The target is a bacterial PIN domain-containing protein.

Target sequence: MLGSFRSQVTVSDVVIFDTSVLIDDLRTGRHQQKIQSITGLIRTSSVVLAELWRGVTKPAEREFLRTLGRNHPILAPTEKNWLESGQILGEIRAERGFMPDKLRDLHFDVLIALTARSHGARLIASNRADFEMIHSHRKFRLEVW

Starting minibinder sequence: SLEEIKKILEEIKSTIEKAQKEVKKESAKEPNLILLYIQIFLTNFYTLTMEAIAKVEEEMRKQ

The two are predicted to dock like this:
């Protein structure tokens, strides 16, 4: 049953937040109303957790991240997602001529988008330009705040 | 009965809505990491409750 969303039961939306949305809300409360309005199942991307852990400096933030990491299942990129991410970045580089630093910055975004695609999840993000560019190379469900 | 199970699940759904309103009120006073976690938890719990209601309704239609 759980491995098939083709049953007669309506499947709830899976929602993934991009890193910047969580950081903005954590520090300013800027997205509080929108977060409270979400319907669906909020899942956490392993790539997003990695980015959050890279930036954390305070004990309270560490405890929040540990708690968020227990909100299973944690959604991780597949082997296919990893291989495709290189192809997508190659296409973007050929099209836009971005420098290596920009491509490295985009790599996590591409992996987050591909993870969302693999789970049929809606990705909520704040960087419209980057995620719409990724979307033009590989379709996924995108909502920009 | 399936009808009684559905009724109880609807009551759970209503209680979660009340909790969500209270978390919204408290979050508006001051950003709080605990309240953010509870907000995420309640959203998921509400969704799972709705899915359970839908599954009970589906089973009732098979009778």
């Amino acid at each position: 049953m759980l491995g098939s969303f083709r049953s007669q039961v309506t499947v709830s939306d899976v929602v993934i937040f991009d890193t910047s949305v969580l950081i903005d809300d954590l520090r300013t409360g800027r997205h509080q109303q929108k977060i409270q309005s979400i319907t669906g199942l909020i899942r956490t991307s392993s790539v997003v957790l990695a980015e959050l852990w890279r930036g954390v400096t305070k004990p309270a933030e560490r405890e929040f991240l540990r708690t968020l990491g227990r909100n299973h299942p944690i959604l991780a990129p597949t082997e296919k997602n990893w291989l495709e991410s290189g192809q997508i970045l190659g296409e973007i580089r050929a099209e836009r001529g971005f420098m290596p630093d920009k491509l490295r910055d985009l790599h996590f975004d591409v992996l987050i988008a591909l993870t969302a695609r693999s789970h049929g999840a809606r990705l909520i993000a704040s960087n419209r330009a980057d995620f719409e560019m990724i979307h033009s190379h590989r379709k996924f469900r995108l909502e920009v705040w | 009965s399936l009808e009684e199970i559905k009724k109880i699940l609807e009551e759970i759904k209503s209680t979660i809505e009340k909790a969500q309103k209270e978390v919204k009120k408290e979050s508006a006073k001051e950003p709080n990491l605990i309240l953010l976690y509870i907000q995420i938890f309640l959203t998921n719990f509400y969704t799972l409750t709705m899915e359970a209601i839908a599954k009970v309704e589906e089973e009732m239609r098979k009778q």

All structures and binding outcomes here come from computation, and none has been measured.

The first mutant combines the binder changes N44R and E51K, and it is disfavored by the calculation. In the binder's second helix, N44 lies against target L41 and I42 and hydrogen-bonds to the I42 backbone, while binder E51 hydrogen-bonds to target S12. The mutant has no reliably predicted pose. Long, positive side chains may fit these sites poorly, but this pair cannot show which change is responsible.

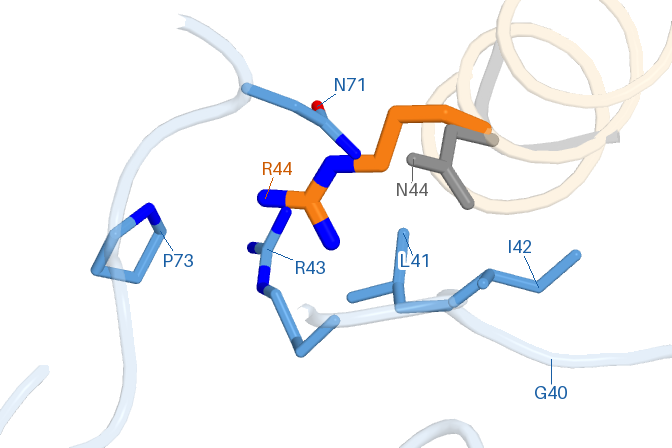
N44R laid onto the earlier design's pose near target L41, I42 and R43, with the old side chain gray, the new one orange and target residues blue. The close-ups each come from a single predicted structure, whose polar contacts are dashed; some don't hold up in repeat predictions, and the text doesn't count them.

Q39H, also made in the starting design, is less likely to bind, by the model. This second-helix glutamine rests against target I35 and Q36 and hydrogen-bonds to Q36. With histidine, the binder cannot be placed with confidence, perhaps because a rigid ring cannot take the position of a flexible amide side chain.

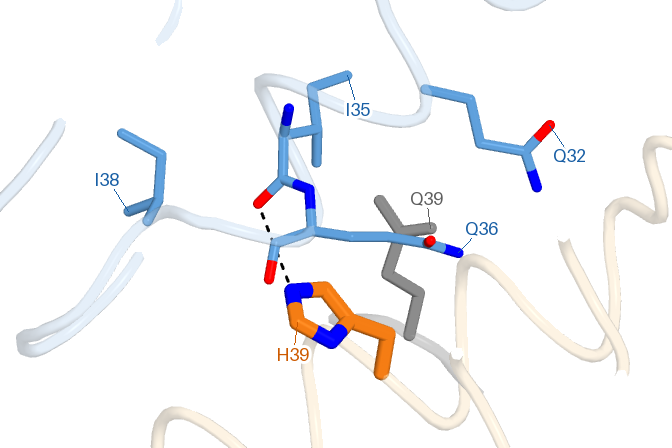
Q39H beside target Q32, I35, Q36 and I38.

E58D is computed to be neutral. Near the end of the second helix, the glutamate has no lasting contact with the target, and the shorter aspartate only grazes target Q8 and V9. Neutral changes, like unfavorable ones, are not carried forward.

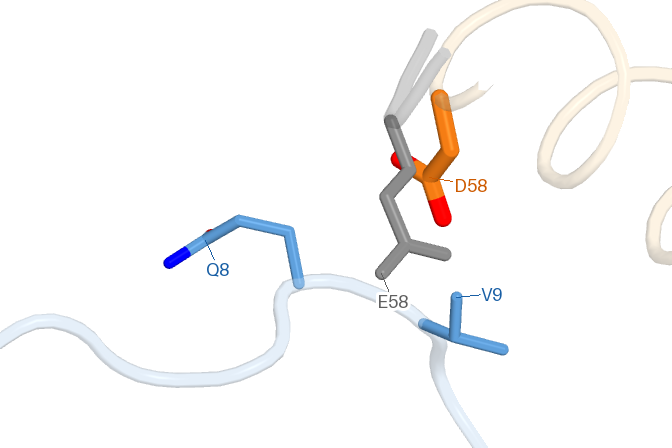
E58D near target Q8 and V9.

E51I is neither favored nor disfavored by the calculation. Isoleucine gives up the hydrogen bonds to target S12 and just brushes target Q8. The binder shifts, with its L33 reaching target L65 and its I34 replacing its L36 against target F64. It may be that the S12 bonds contribute little, or that the new contacts offset their loss.

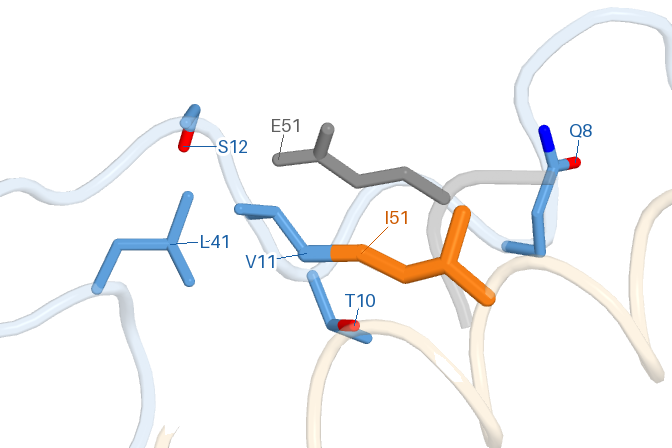
E51I with target Q8, V11, S12 and L41.

N44K is computed to be unfavorable. The asparagine sits against target L41 and I42 and bonds to the I42 backbone, whereas the lysine mutant has no dependable placement on the target. Here position 44 changes alone, which suggests that a long, charged side chain is a poor substitute for a compact amide so close to the target's main chain.

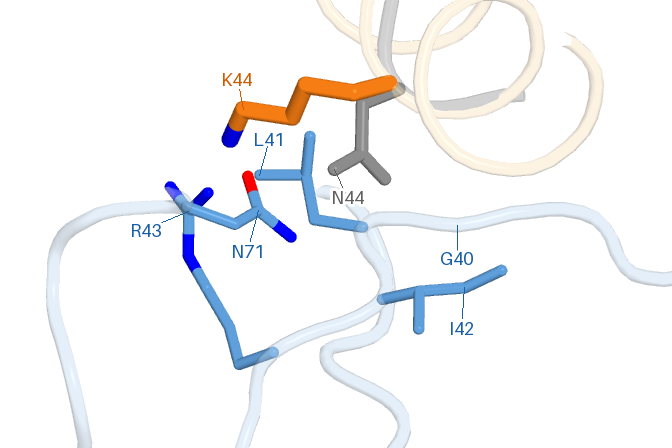
N44K laid onto the earlier design's pose near target L41, I42 and R43.

K24L, in the first helix, is about as likely to bind as the starting design, by the model. Lysine touches target Q36, whereas leucine spreads across target Q32, Q33 and Q36. Meanwhile binder Q39 loses its hydrogen bond to target Q36. Covering more of these polar glutamines with a nonpolar side chain brings no evident gain.

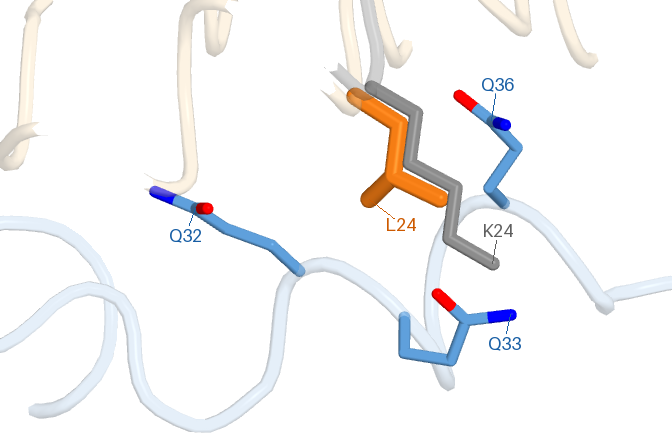
K24L beside target Q32, Q33 and Q36.

With L33Y, the computed outcome is essentially unchanged. At the start of the second helix, the leucine meets target L26, A60, E61 and F64. Tyrosine keeps these partners and adds a hydrogen bond to target E61, while binder Q39 again loses its bond to target Q36. This largely nonpolar patch seems to have room for an aromatic ring without rewarding it.

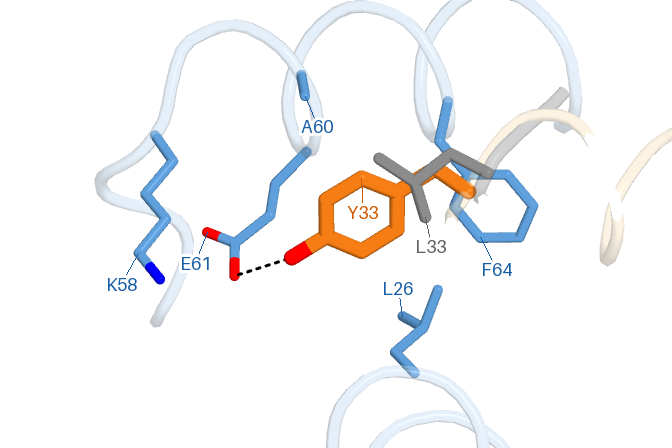
L33Y among target L26, A60, E61 and F64.

E58S makes no appreciable difference to the calculation. Neither glutamate nor serine holds a contact with the target, although elsewhere binder L33 loses touch with target F64. Together with E58D, this suggests that side-chain length and negative charge matter little at position 58.

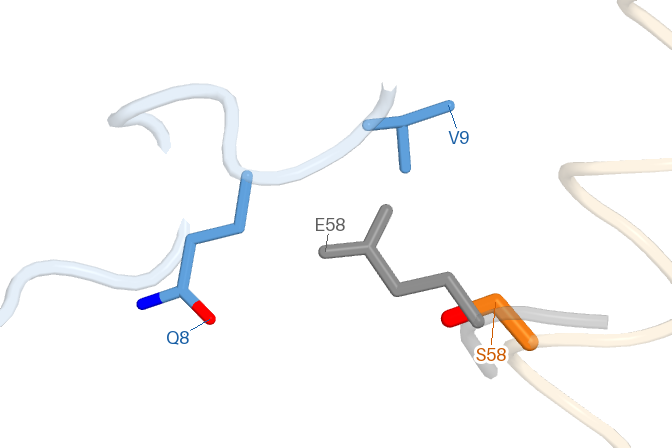
E58S near target Q8 and V9.

K24T is favored by the calculation and becomes the best design so far. Where lysine only leans on target Q36, threonine hydrogen-bonds to it and lies against target Q32 and Q33. Nearby, binder Q20 gains a bond to the backbone of target Q36 and binder S27 gains one to target Q32, though binder Q39 loses its bond to target Q36. Leucine reaches the same glutamines without benefit, so the advantage plausibly comes from a small side chain with a hydroxyl group that can pair with their amides.

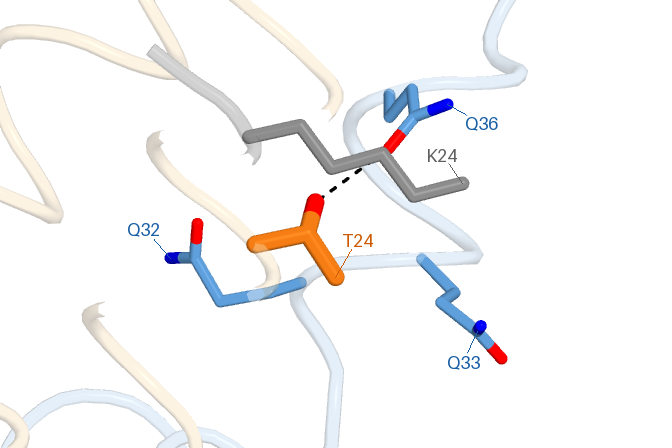
K24T beside target Q32, Q33 and Q36.

Adding K21H to the design carrying T24 is computed to be neutral. Lysine and histidine alike only skim target Q36 from this first-helix position. It appears to lie at the rim of the interface, where exchanging a flexible chain for a ring has little effect.

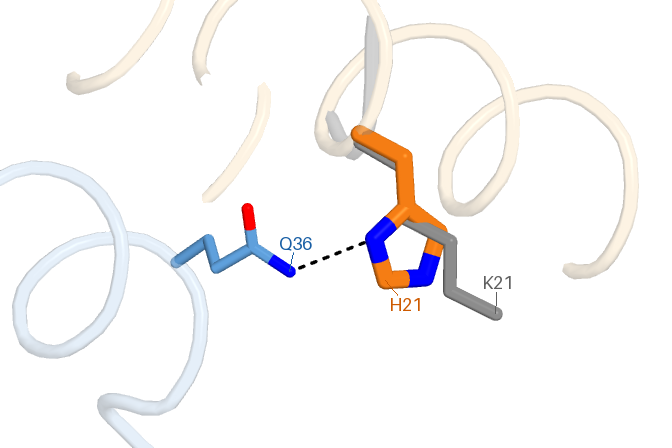
K21H near target Q36.

The next mutant pairs Q39N with K46's introduction in place of tyrosine (Y46K), and it is more likely to bind, by the model. Both second-helix changes join T24 in the best design so far. Before the change, binder Q39 hydrogen-bonds to target Q32 and touches target Q32, I35 and Q36. The shorter asparagine bonds to the Q32 backbone and to Q36. At position 46, tyrosine's contact with target R6 gives way to a hydrogen bond from lysine to the backbone of target Q36.

The pose also shifts: binder L33 reaches target L65 and its backbone bonds to target E61, while binder T24 no longer lies against target Q32 and Q33. Better polar pairing around target Q36 is a reasonable explanation, but neither change is tested alone, so the credit belongs to the pair.

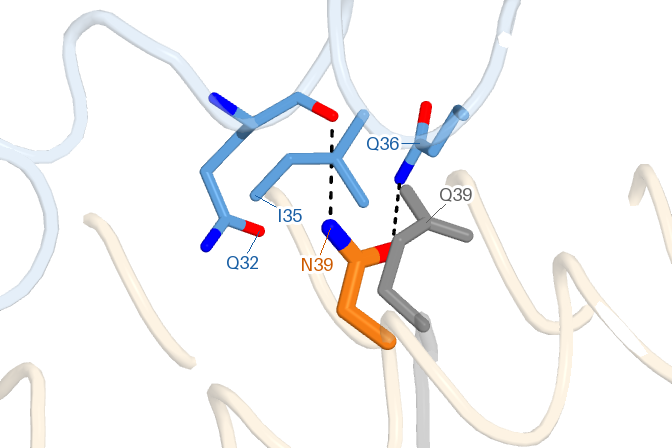
Q39N beside target Q32, I35 and Q36.

Y37N together with K55V is strongly disfavored by the calculation. In the best design so far, Y37 of the binder's second helix lies against target F64, L68 and H72 and hydrogen-bonds to target T44. Asparagine offers only a bond to H72, and binder L33 loses its contacts with target E61. Farther along the helix, K55 merely grazes target Q8 and T10, and valine makes no lasting contact. Removing the aromatic ring from a mostly nonpolar patch seems the likelier cause, although the two changes are not separated.

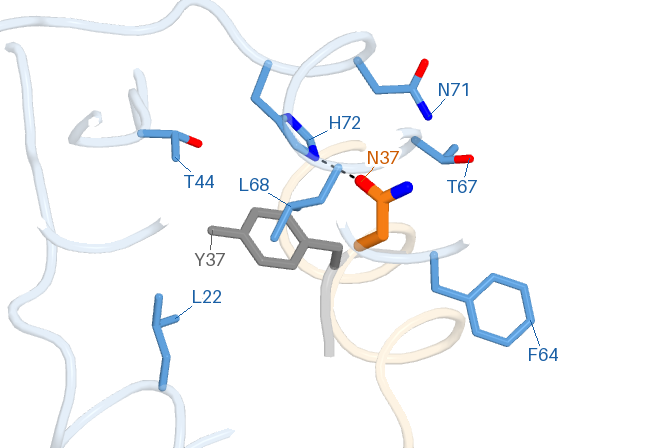
Y37N among target T44, F64, L68 and H72.

N32S, in the loop between the binder's helices, is computed to be unfavorable. Asparagine lightly touches target L26 and E61, and serine keeps only the faint contact with L26. The backbone of the neighboring binder L33 also loses its hydrogen bond to target E61. The asparagine may therefore matter mainly by holding the start of the second helix in place.

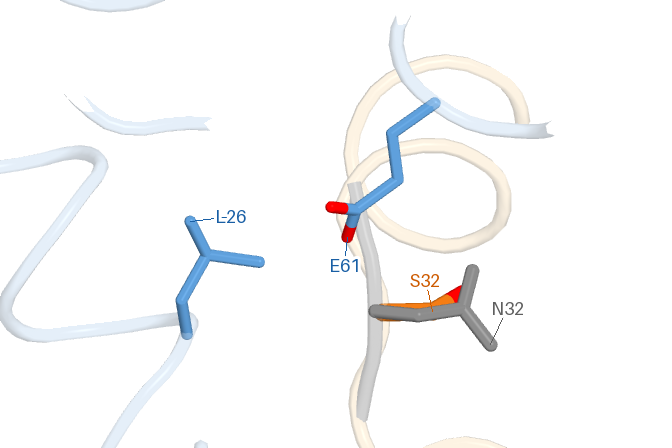
N32S near target L26 and E61.

With N44H, the binder is much less likely to bind, by the model. Histidine retains the hydrogen bond to the backbone of target I42 and the contact with target L41, but no longer nestles against I42. Elsewhere, binder Y37 loses its bond to target T44 and its contact with target H72, and new contacts with target L52 and F17 do not compensate. The backbone bond alone is apparently not enough. Arginine, lysine and histidine are all larger than asparagine, which points to a site with little spare room.

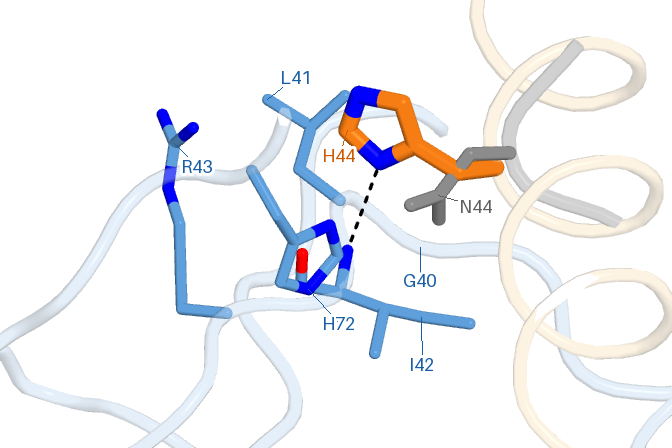
N44H with target L41, I42, R43 and H72.

For Q20E, the calculation shows no preference. In the first helix, glutamate rests on target Q36 just as glutamine does, and the hydrogen bond from the binder's backbone to that residue remains. Binder T43 gains a bond to the backbone of target I35 without evident benefit. The two side chains have similar shapes, which may be why the added charge is tolerated.

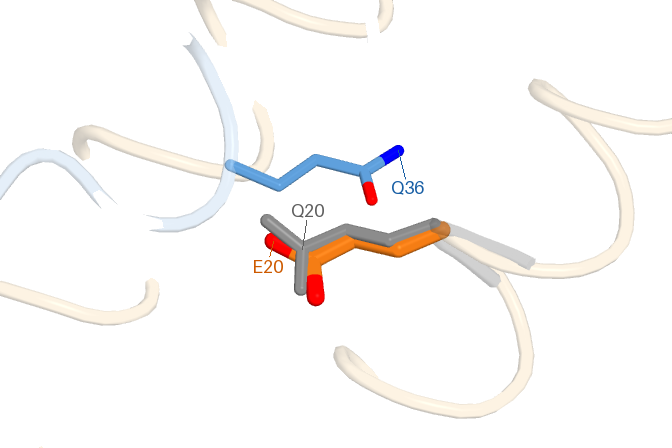
Q20E beside target Q36.

T24L is disfavored by the calculation. Leucine trades threonine's hydrogen bond to target Q36 for contact with target Q32, Q33 and Q36. The binder moves, bringing its P31 against target T28 and G29, while its L33 loses target L65 and the backbone bond to target E61. This agrees with the earlier mutants at position 24: leucine is comparable to lysine, and threonine is preferred to both, probably for its hydroxyl group.

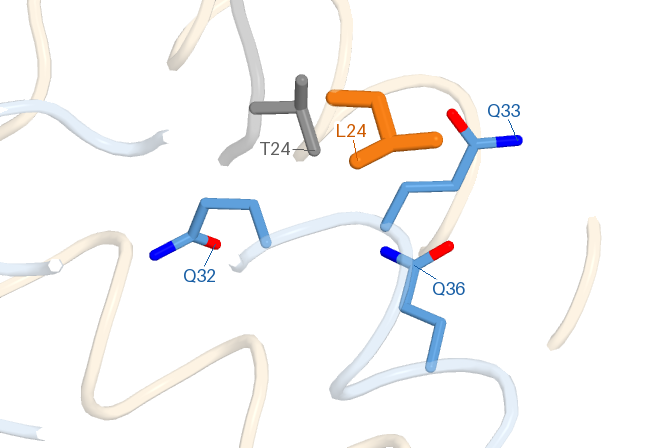
T24L beside target Q32, Q33 and Q36.

The combination of T47E and L48Y is computed to be neither favorable nor unfavorable. Both second-helix positions face a target loop. Like threonine, glutamate touches target G40 and L41 and hydrogen-bonds to the G40 backbone, and it adds a bond to target S12. Tyrosine takes over leucine's contact with target L41. The site seems to accept the larger pair, but an extra hydrogen bond need not help, perhaps because a charged group must shed water to form it.

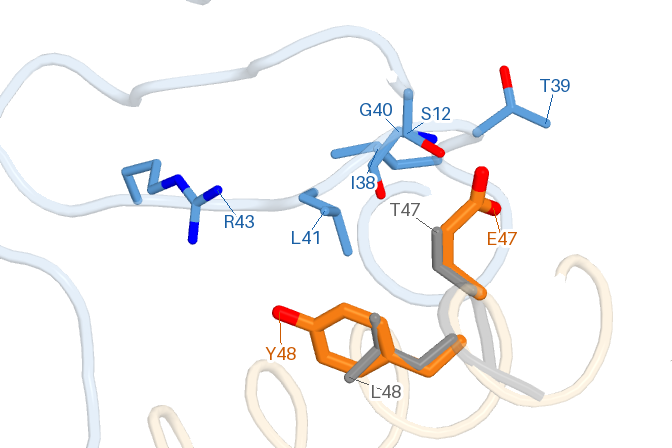
T47E and L48Y with target S12, G40, L41 and R43.

F45A is computed to be favorable, and the change is kept. Neither phenylalanine nor alanine at this second-helix position makes a persistent contact with the target, so the contacts do not explain the result. Alanine's strong tendency to form helices is one possible reason.

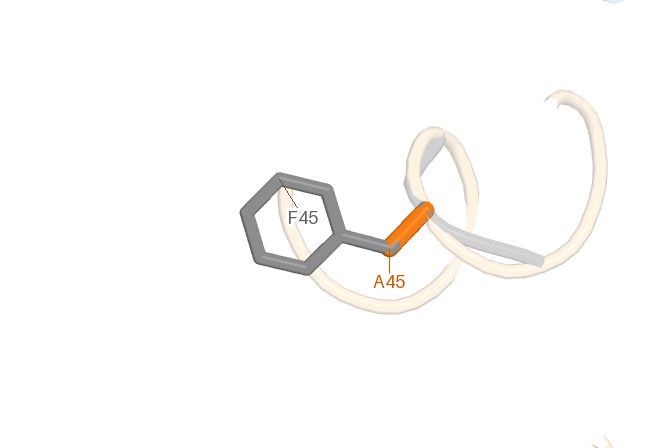
F45A on the binder, with no target residue close enough to be drawn.

The best design overall carries K24T, Q39N, F45A and Y46K. The calculation favors it over the starting design by a large margin, and its interface is predicted with confidence.

Final minibinder sequence: SLEEIKKILEEIKSTIEKAQKEVTKESAKEPNLILLYINIFLTNAKTLTMEAIAKVEEEMRKQ

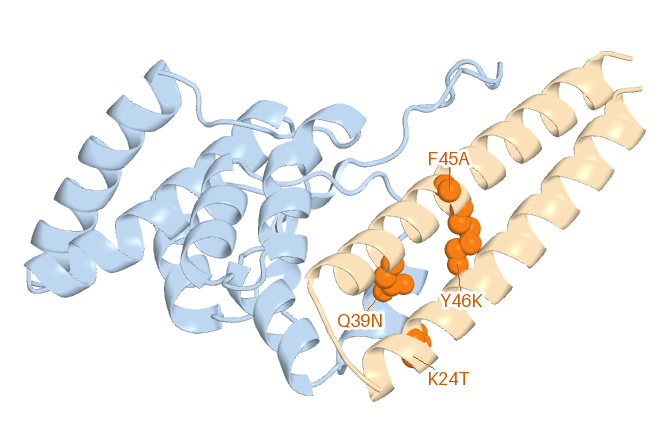
The whole final complex, with the target pale blue, the binder pale orange and the side chains that differ from the start as orange spheres.

Against this target, the predictions favor a binder whose second helix sets nonpolar side chains beside well-fitted polar ones. Binder L33, I34, L36, Y37 and F41 cover the surface formed by target L22, L26, L52, F64, L65 and L68. Position 33 accepts leucine or tyrosine, and position 37 appears to want its aromatic ring, though that evidence comes from a paired change. Along the target loop from G40 to I42, binder I40, T43 and L48 supply packing, while binder N44 and T47 bond to the backbone, with compact asparagine preferred at 44. Around target Q32 and Q36, the model favors small hydrogen-bonding side chains: threonine at binder position 24, and asparagine at 39 in company with lysine at 46. It also prefers asparagine to serine at loop position 32, and alanine to phenylalanine at 45.

The predictions argue against larger or positive side chains at binder position 44, histidine at 39, leucine in place of threonine at 24, and Y37N combined with K55V. They are largely indifferent to the changes tried at 20, 21 and 58, to isoleucine at 51, and to the larger pair at 47 and 48.